Engineer: What is the target, and where does the binder sit?

Analyst: It is a ubiquitin-like domain-containing protein from Kwoniella, possibly just one domain of it. The site is mostly loops and strands, including the C-terminal tail.

Engineer: The target sequence is: MSGCVDGPTFVEQVRLIFVDKTQNPTHKVWEGCISAYGQLSGIFQRWVDENHPGSPVGQYSFTLDSLQGQPLSGDETCKELDVHSGRKIFAIVWLG

The starting nanobody, numbered sequentially along its chain, is: QVQLVESGGGLVQAGGSLRLSCAASGSGSSFLKMGWYRQAPGKQRELVAVISSGGLTSYADSVEGRSTISSDNAKNTVYLQLSSLKPEDTAVYYCNAKYSYTGSPKDYDSYWGQGTQVTVSS

This is the structural model for those sequences.
């Protein structure tokens, strides 16, 4: 069970855990849900809106599972990556 | 063209401190981000710390709480202060910088320094 409570939907939901590795985060850890078929850029934008309001999402890099994990462009889906609920995304200063 | 020169490495006892410097020189592009990486023998290069032109920073878990990255934009220099040094910090430390004539992250060039050796003895 993903633990997601996104109203009535027939699409598999994935709960992702964002770990903020920037200085002075609003929330060190943040959880959000996304359709397994949704592009990750959508949840990256939600994370920025809630944790760094006013900051462009392009100031951040996102990696899977660890700081040195697989870089995520935002075009991926959880389904393509075989990512299930409880997986971590690390948010850091844009690395290029 | 930007050239990066690292300095401040050397031999230090465990528990000691070092300040690494990365001085940038060259044509007048705007830096977007500067960072420090390190590579120990037989290991992959790893991020140590990064700072954006706006002052936003991130640190690797292995140095968080005992390192500080800062910049002096007037001198085009970025510093990495390492304290409570451990033998595991022994590595060549490399400076990396992303520079852009437009100031846009879409149009950047990446530059690396030659590295500075840090050796921590027990």
């Amino acid at each position: 069970m993903s633990g997601c409570v996104d109203g009535p939907t027939f699409v598999e939901q994935v709960r992702l855990i964002f770990v903020d590795k920037t200085q002075n985060p609003t929330h060190k850890v943040w959880e959000g849900c996304i359709s397994a078929y949704g592009q990750l850029s959508g949840i990256f934008q939600r994370w920025v809106d809630e944790n760094h309001p006013g900051s462009p999402v392009g100031q951040y890099s996102f990696t899977l599972d660890s700081l040195q994990g697989q870089p995520l462009s935002g075009d991926e889906t959880c389904k393509e990556l075989d990512v299930h609920s409880g997986r971590k995304i690390f948010a850091i200063v844009w690395l290029g | 063209q930007v050239q990066l020169v690292e300095s401040g490495g050397g031999l230090v006892q465990a528990g000691g401190s070092l300040r690494l410097s990365c001085a940038a020189s060259g044509s007048g592009s705007s830096f977007l981000k500067m960072g420090w990486y390190r590579q120990a023998p037989g290991k992959q290069r790893e991020l140590v710390a990064v700072i954006s032109s706006g002052g936003l920073t991130s640190y690797a878990d292995s140095v968080e709480g005992r390192s500080t990255i800062s910049s002096d934009n007037a001198k085009n220099t970025v510093y990495l202060q390492l304290s409570s040094l451990k033998p595991e910090d022994t590595a060549v430390y490399y400076c990396n910088a992303k520079y852009s004539y437009t100031g846009s992250p879409k149009d950047y060039d990446s530059y690396w320094g030659q590295g500075t050796q840090v050796t921590v003895s027990s």

Analyst: All structures and binding outcomes here are computed, not measured. The binder's CDR1 and CDR3 meet target Trp94, its CDR2 lies by target Gln23 and Val93, and its framework residues Asp61 and Glu64 form salt bridges with target Lys21. Each trial changes the binder and is compared with the reference, the best design so far.

Engineer: Explain what p.Tyr59Asn does to binding.

Analyst: It is predicted to impair binding greatly, leaving no reliable pose. Tyr59 in CDR2 only grazes target Lys21 and Leu67, so contacts do not explain the loss. The ring may support the binder's own structure.

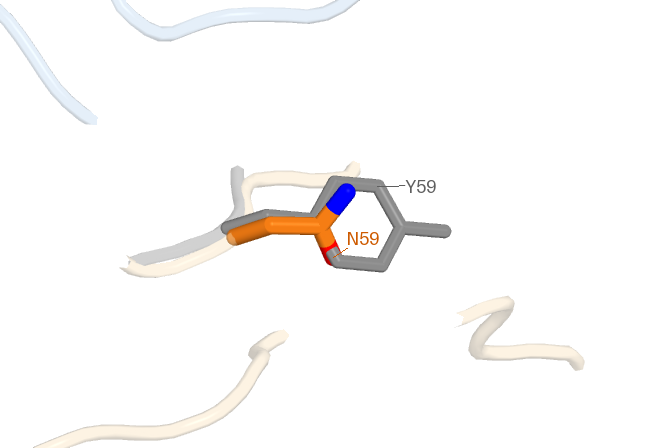
p.Tyr59Asn is overlaid on the earlier pose with no target residue close enough to draw; close-ups show old side chains gray, new ones orange and target residues blue. Only one of the repeated predictions is pictured each time, with dashes for its possible hydrogen bonds; some don't hold up in repeat predictions, and the text doesn't count them.

Engineer: Does p.Leu32Gly disrupt association?

Analyst: Yes, severely, in the prediction. Leu32 in CDR1 rests against target Trp94, and the variant has no dependable pose. Glycine removes the side chain and may also loosen the loop.

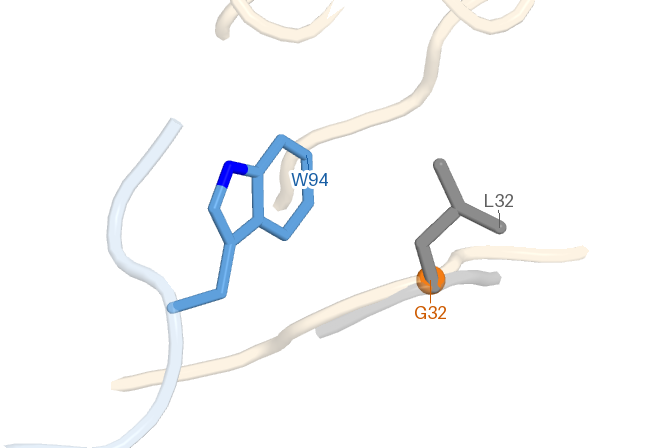
p.Leu32Gly is overlaid on the earlier pose beside target Trp94.

Engineer: Is the p.Gly55Ala variant predicted to bind more strongly?

Analyst: No, it appears weaker, and its placement is uncertain. Gly55 in CDR2 just brushes target Gln23. The loop may need a backbone shape that glycine adopts most easily.

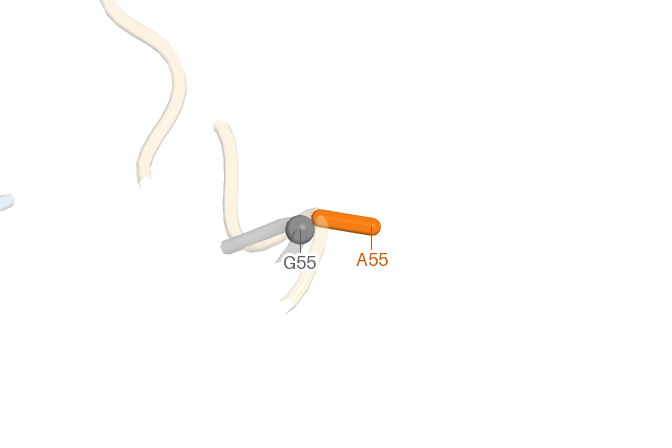
p.Gly55Ala is overlaid on the earlier pose, with no target residue in range.

Engineer: What does p.Gly55Tyr do?

Analyst: It sharply impairs predicted binding, again without a reliable pose. A small and a large side chain both fare poorly, which suggests that the loop needs glycine here.

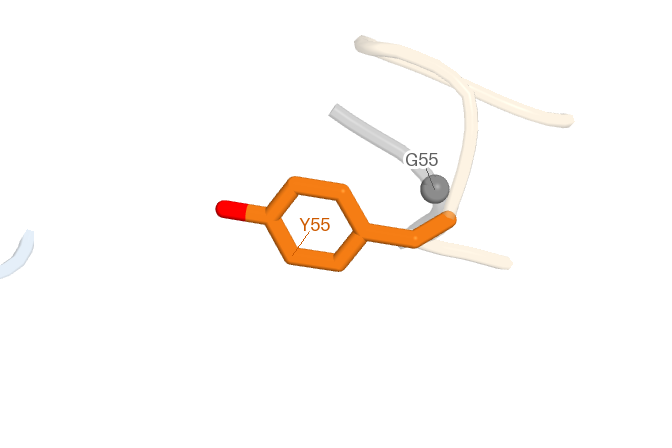
p.Gly55Tyr is overlaid on the earlier pose, with no target residue in range.

Engineer: Does p.Thr57Asp disrupt association?

Analyst: Yes, the predicted disruption is large. Thr57 in CDR2 hydrogen-bonds to target Gln23, including backbone to backbone, while the variant finds no convincing pose. A charged, unbranched residue may suit this close pairing poorly.

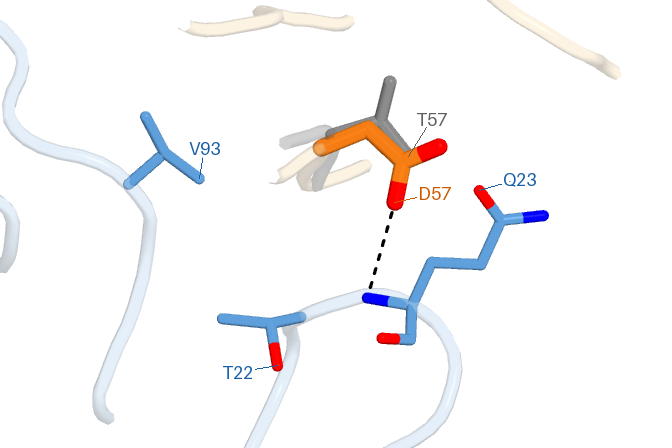
p.Thr57Asp is shown with target Thr22, Gln23 and Val93.

Engineer: Is p.Ser58Thr predicted to bind more strongly?

Analyst: Yes, much more strongly, and it becomes the reference. Like serine, Thr58 in CDR2 hydrogen-bonds to the backbone of target Lys21 and Val93 and packs against Val93, but it also reaches Ile92. Its extra methyl probably fills a hydrophobic space. The gain comes even though binder Leu56 loses target Val93 and binder Thr57 loses its backbone pairing with Gln23.

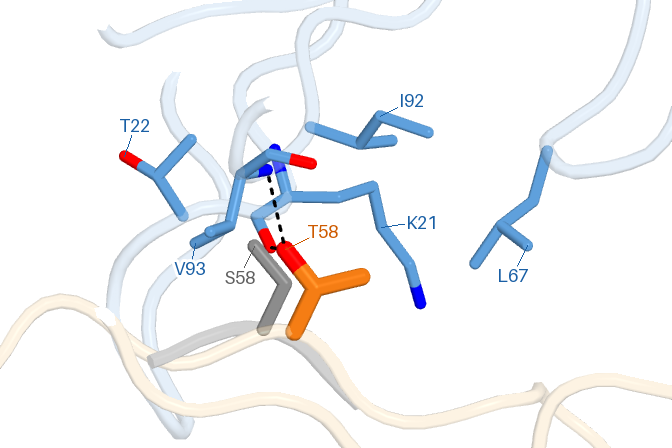
p.Ser58Thr is shown with target Lys21, Ile92 and Val93.

Engineer: Explain the effect of p.Leu56Gln.

Analyst: It is expected to impair binding greatly. Leu56 in CDR2 packs against target Tyr60. Glutamine hydrogen-bonds to that residue instead, but the pose shifts and binder Val50 loses target Leu95. The bond seems a poor substitute for nonpolar packing.

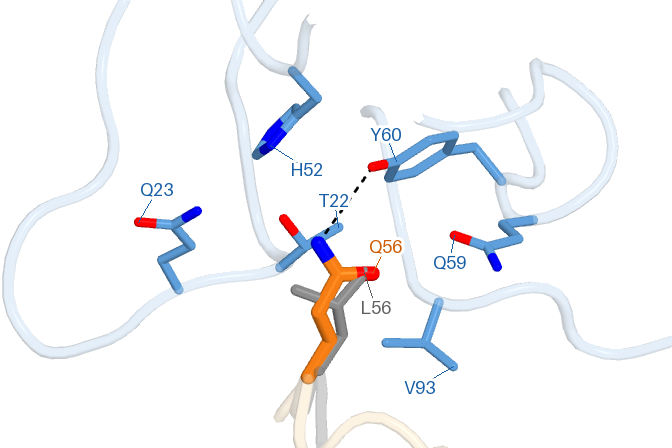
p.Leu56Gln is shown with target Thr22, Tyr60 and Val93.

Engineer: Does p.Ser52Pro disrupt association?

Analyst: Yes, badly, with no trustworthy pose predicted. Ser52 in CDR2 has only marginal contact with target Val93. Proline may distort the loop or crowd a tight spot.

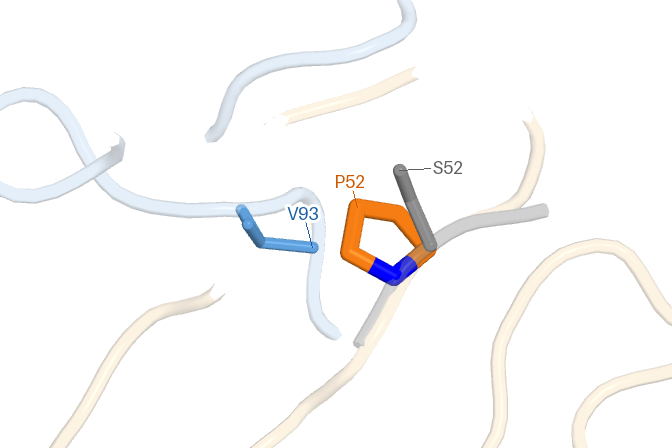
p.Ser52Pro is overlaid on the earlier pose beside target Val93.

Engineer: Is p.Ser52Tyr predicted to bind more strongly?

Analyst: No, it appears far weaker and cannot be placed reliably. Together with proline, this suggests that the position beside target Val93 needs a small, adaptable residue.

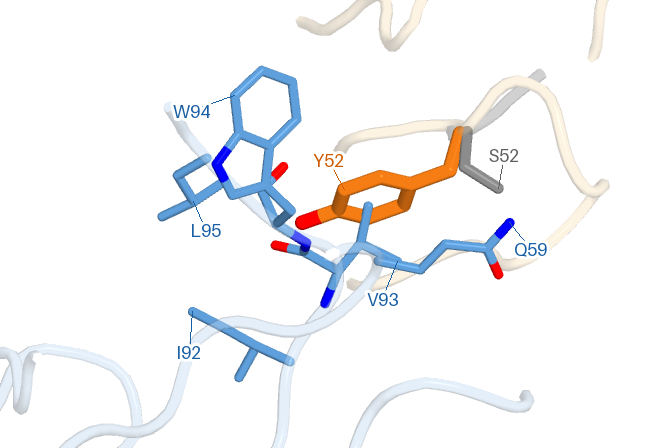
p.Ser52Tyr is overlaid on the earlier pose near target Val93, Trp94 and Leu95.

Engineer: What does p.Leu56Arg do to binding?

Analyst: It impairs it greatly in the model, and no clear pose remains. Arginine is long and charged and, like glutamine, probably cannot reproduce leucine's fit against target Tyr60.

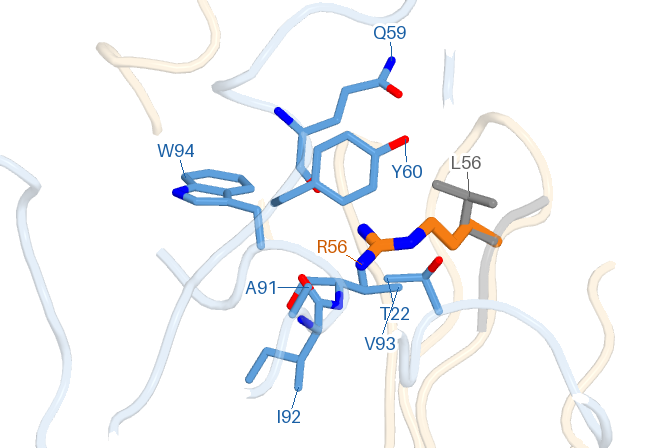
p.Leu56Arg is overlaid on the earlier pose near target Gln59, Tyr60 and Val93.

Engineer: Does p.Lys33Asn disrupt association?

Analyst: No, association is predicted to improve, and the change joins Thr58 in the reference. Lys33 in CDR1 lies against target Trp94 and Leu95, whereas asparagine hydrogen-bonds to the Trp94 backbone. In CDR3, Lys98 gains a hydrogen bond to the target Leu95 backbone and Pro105 gains contact with Trp94. A short, neutral amide may let the tail settle better.

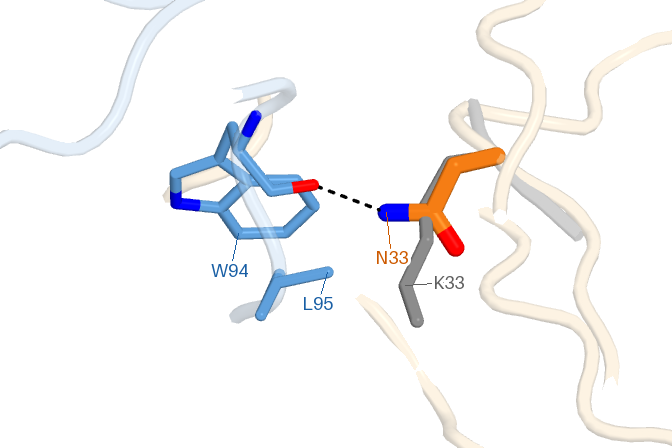
p.Lys33Asn is shown with target Trp94 and Leu95.

Engineer: Is p.Ser53Asn predicted to bind more strongly?

Analyst: No, it appears comparable, so serine stays. Neither residue at this CDR2 position keeps a lasting contact with the target, which probably explains the tolerance.

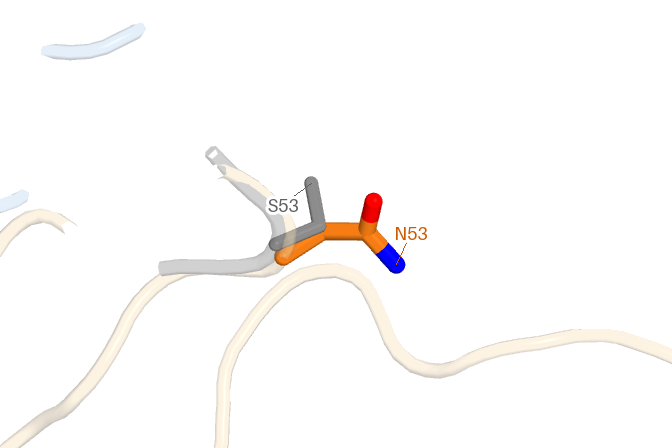
p.Ser53Asn is shown with no target residue in range.

Engineer: Explain what p.Val50Phe does.

Analyst: It enhances predicted binding and enters the reference alongside Asn33 and Thr58. Val50 in CDR2 touches target Val93 and Leu95, while phenylalanine keeps only Leu95. Binder Asn33 now packs against target Trp94, and framework Leu47 gains a backbone hydrogen bond to target Gln68. In exchange, binder Lys98 stops packing against Leu95 and Gly96, and Pro105 leaves Trp94. The ring may seat the tail more favorably.

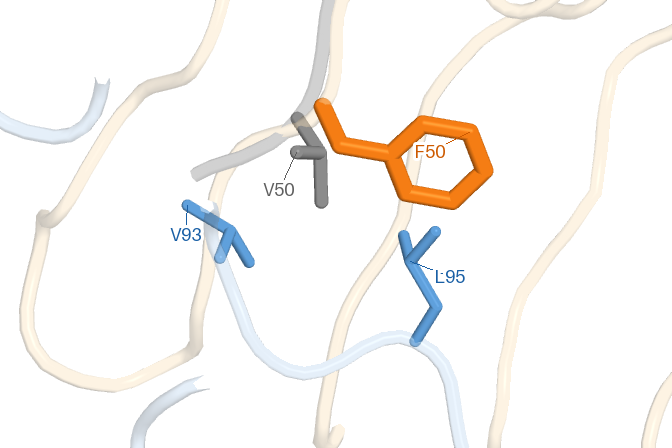
p.Val50Phe is shown with target Val93 and Leu95.

Engineer: Does p.Leu56Tyr disrupt association?

Analyst: Yes, heavily, by prediction. Leucine's contact with target Tyr60 gives way to an uncertain pose. With polar, charged and aromatic replacements all faring poorly, both leucine's size and its nonpolar character seem to matter.

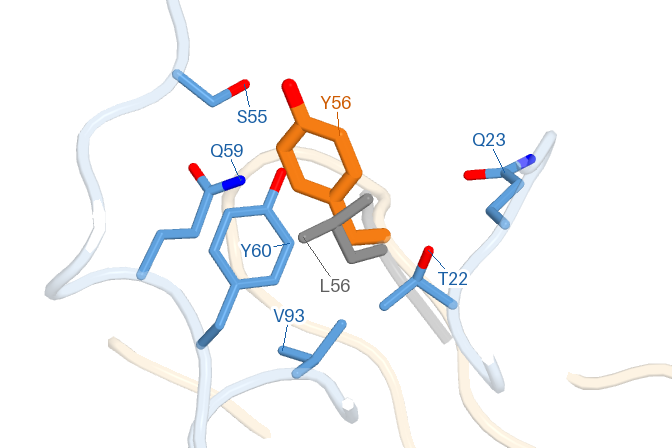
p.Leu56Tyr is shown with target Gln59, Tyr60 and Val93.

Engineer: Is p.Tyr108Phe predicted to bind more strongly?

Analyst: No, it appears weaker. Both rings at this CDR3 position lie against target Trp94 and Gly96, so the contacts do not explain the difference. The hydroxyl may help position the loop.

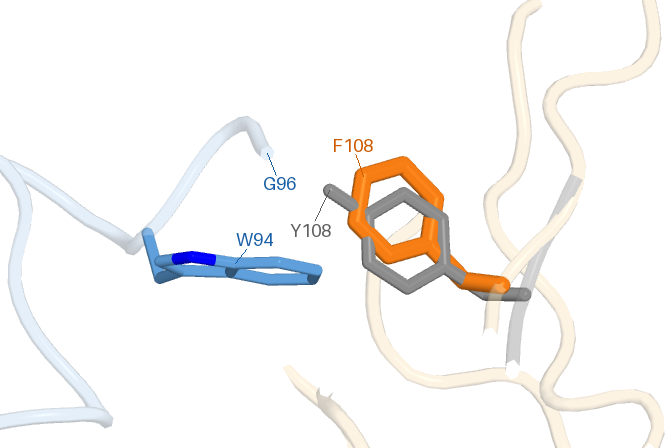
p.Tyr108Phe is shown with target Trp94 and Gly96.

Engineer: What is the effect of p.Tyr108Leu?

Analyst: It impairs modelled binding. Leucine still meets target Trp94 and Gly96, but binder Lys98 loses its packing against Trp94. Hydrophobic contact alone is apparently not enough here.

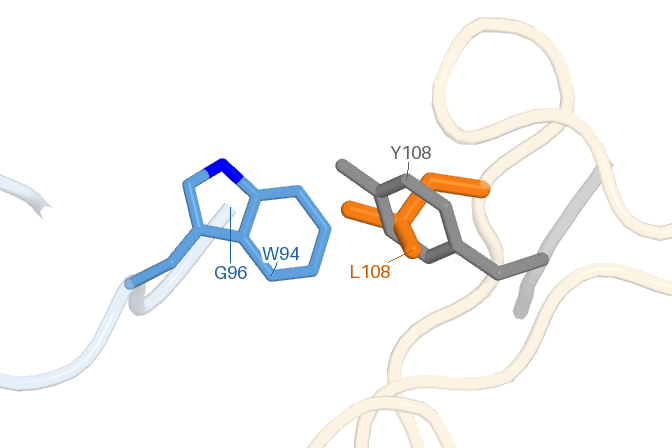
p.Tyr108Leu is shown with target Trp94 and Gly96.

Engineer: Does p.Tyr108His disrupt association?

Analyst: Yes, the predicted loss is large. Histidine holds no stable target contact, and binder Asn33 and Lys98 both stop packing against target Trp94. New contacts from binder Leu56 to Thr22 and from Lys98 to Leu95 do not compensate. The smaller, more polar ring probably cannot hold the cluster around Trp94 together.

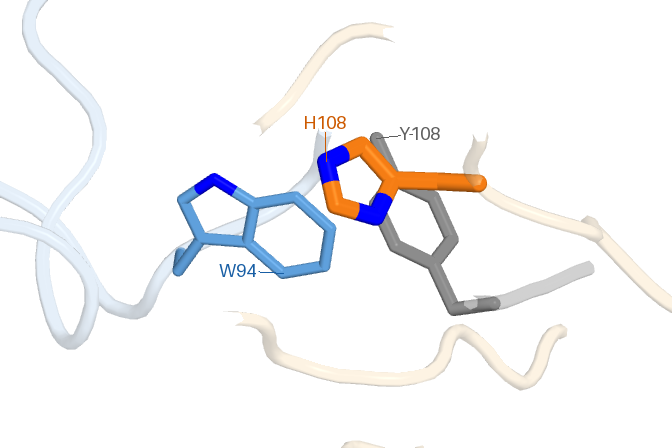
p.Tyr108His is shown beside target Trp94, with the old binder overlaid on the new pose.

Engineer: Is p.Leu32Lys predicted to bind more strongly?

Analyst: No, it appears comparable, so leucine stays. Lysine gives up the contact with target Trp94 at no evident cost. Glycine's poor result may therefore reflect loop flexibility more than lost packing, although it comes from an earlier reference.

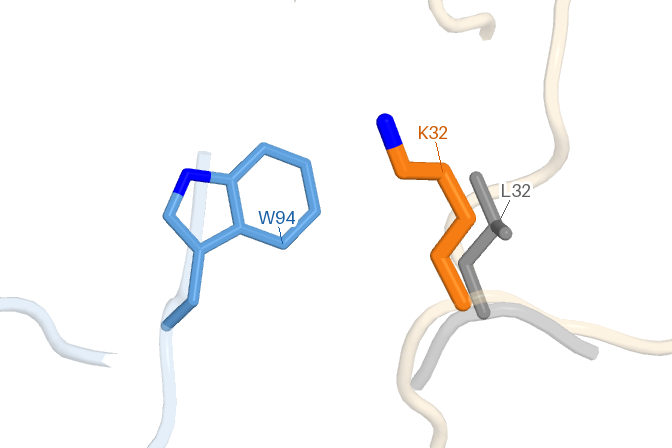
p.Leu32Lys is shown with target Trp94.

Engineer: Explain what p.Thr58Lys does.

Analyst: It greatly impairs predicted binding, leaving no credible pose. Lysine lacks the hydroxyl suited to the backbone of target Lys21 and Val93, and is probably too long and charged for the space beside Ile92.

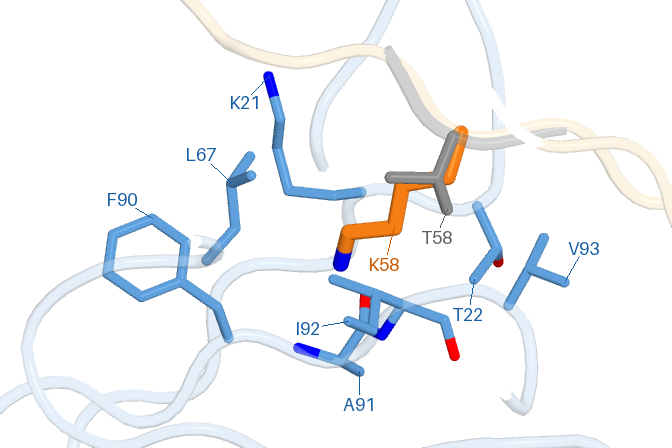
p.Thr58Lys is overlaid on the earlier pose near target Lys21, Ile92 and Val93.

Engineer: Which design is best overall?

Analyst: The one carrying p.Lys33Asn, p.Val50Phe and p.Ser58Thr. It is predicted to bind far better than the start, and its interface is modelled with confidence. Its sequence is: QVQLVESGGGLVQAGGSLRLSCAASGSGSSFLNMGWYRQAPGKQRELVAFISSGGLTTYADSVEGRSTISSDNAKNTVYLQLSSLKPEDTAVYYCNAKYSYTGSPKDYDSYWGQGTQVTVSS

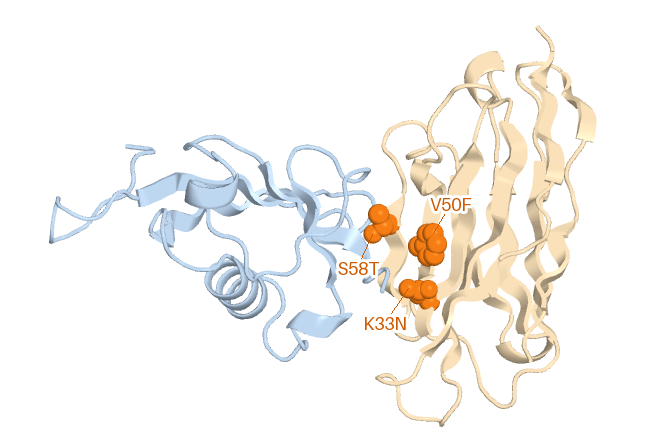
The final complex shows the target in pale blue, the binder in pale orange and the changed side chains as orange spheres.

Engineer: What does this target want from a binder?

Analyst: The predictions favor a close fit along target Ile92 to Gly96. Binder Thr58 supplies a small hydroxyl-bearing side chain that bonds to backbone and packs against Ile92 and Val93. Asn33 offers a short amide to the Trp94 backbone, Phe50 a ring to Leu95, and Tyr108 a ring to Trp94 and Gly96, with Lys98 alongside. Nearby, target Tyr60 favors a medium-sized aliphatic partner in binder Leu56, and target Lys21 pairs with the acidic Asp61 and Glu64, though neither acid is varied.

The predictions also favor keeping binder Ser52, Gly55, Thr57 and Tyr59, with the last two meeting target Asn24 in the final model. They argue against charge at binder positions 56 to 58, proline or bulk at 52, glycine at 32, and replacing Tyr108 even with a similar ring.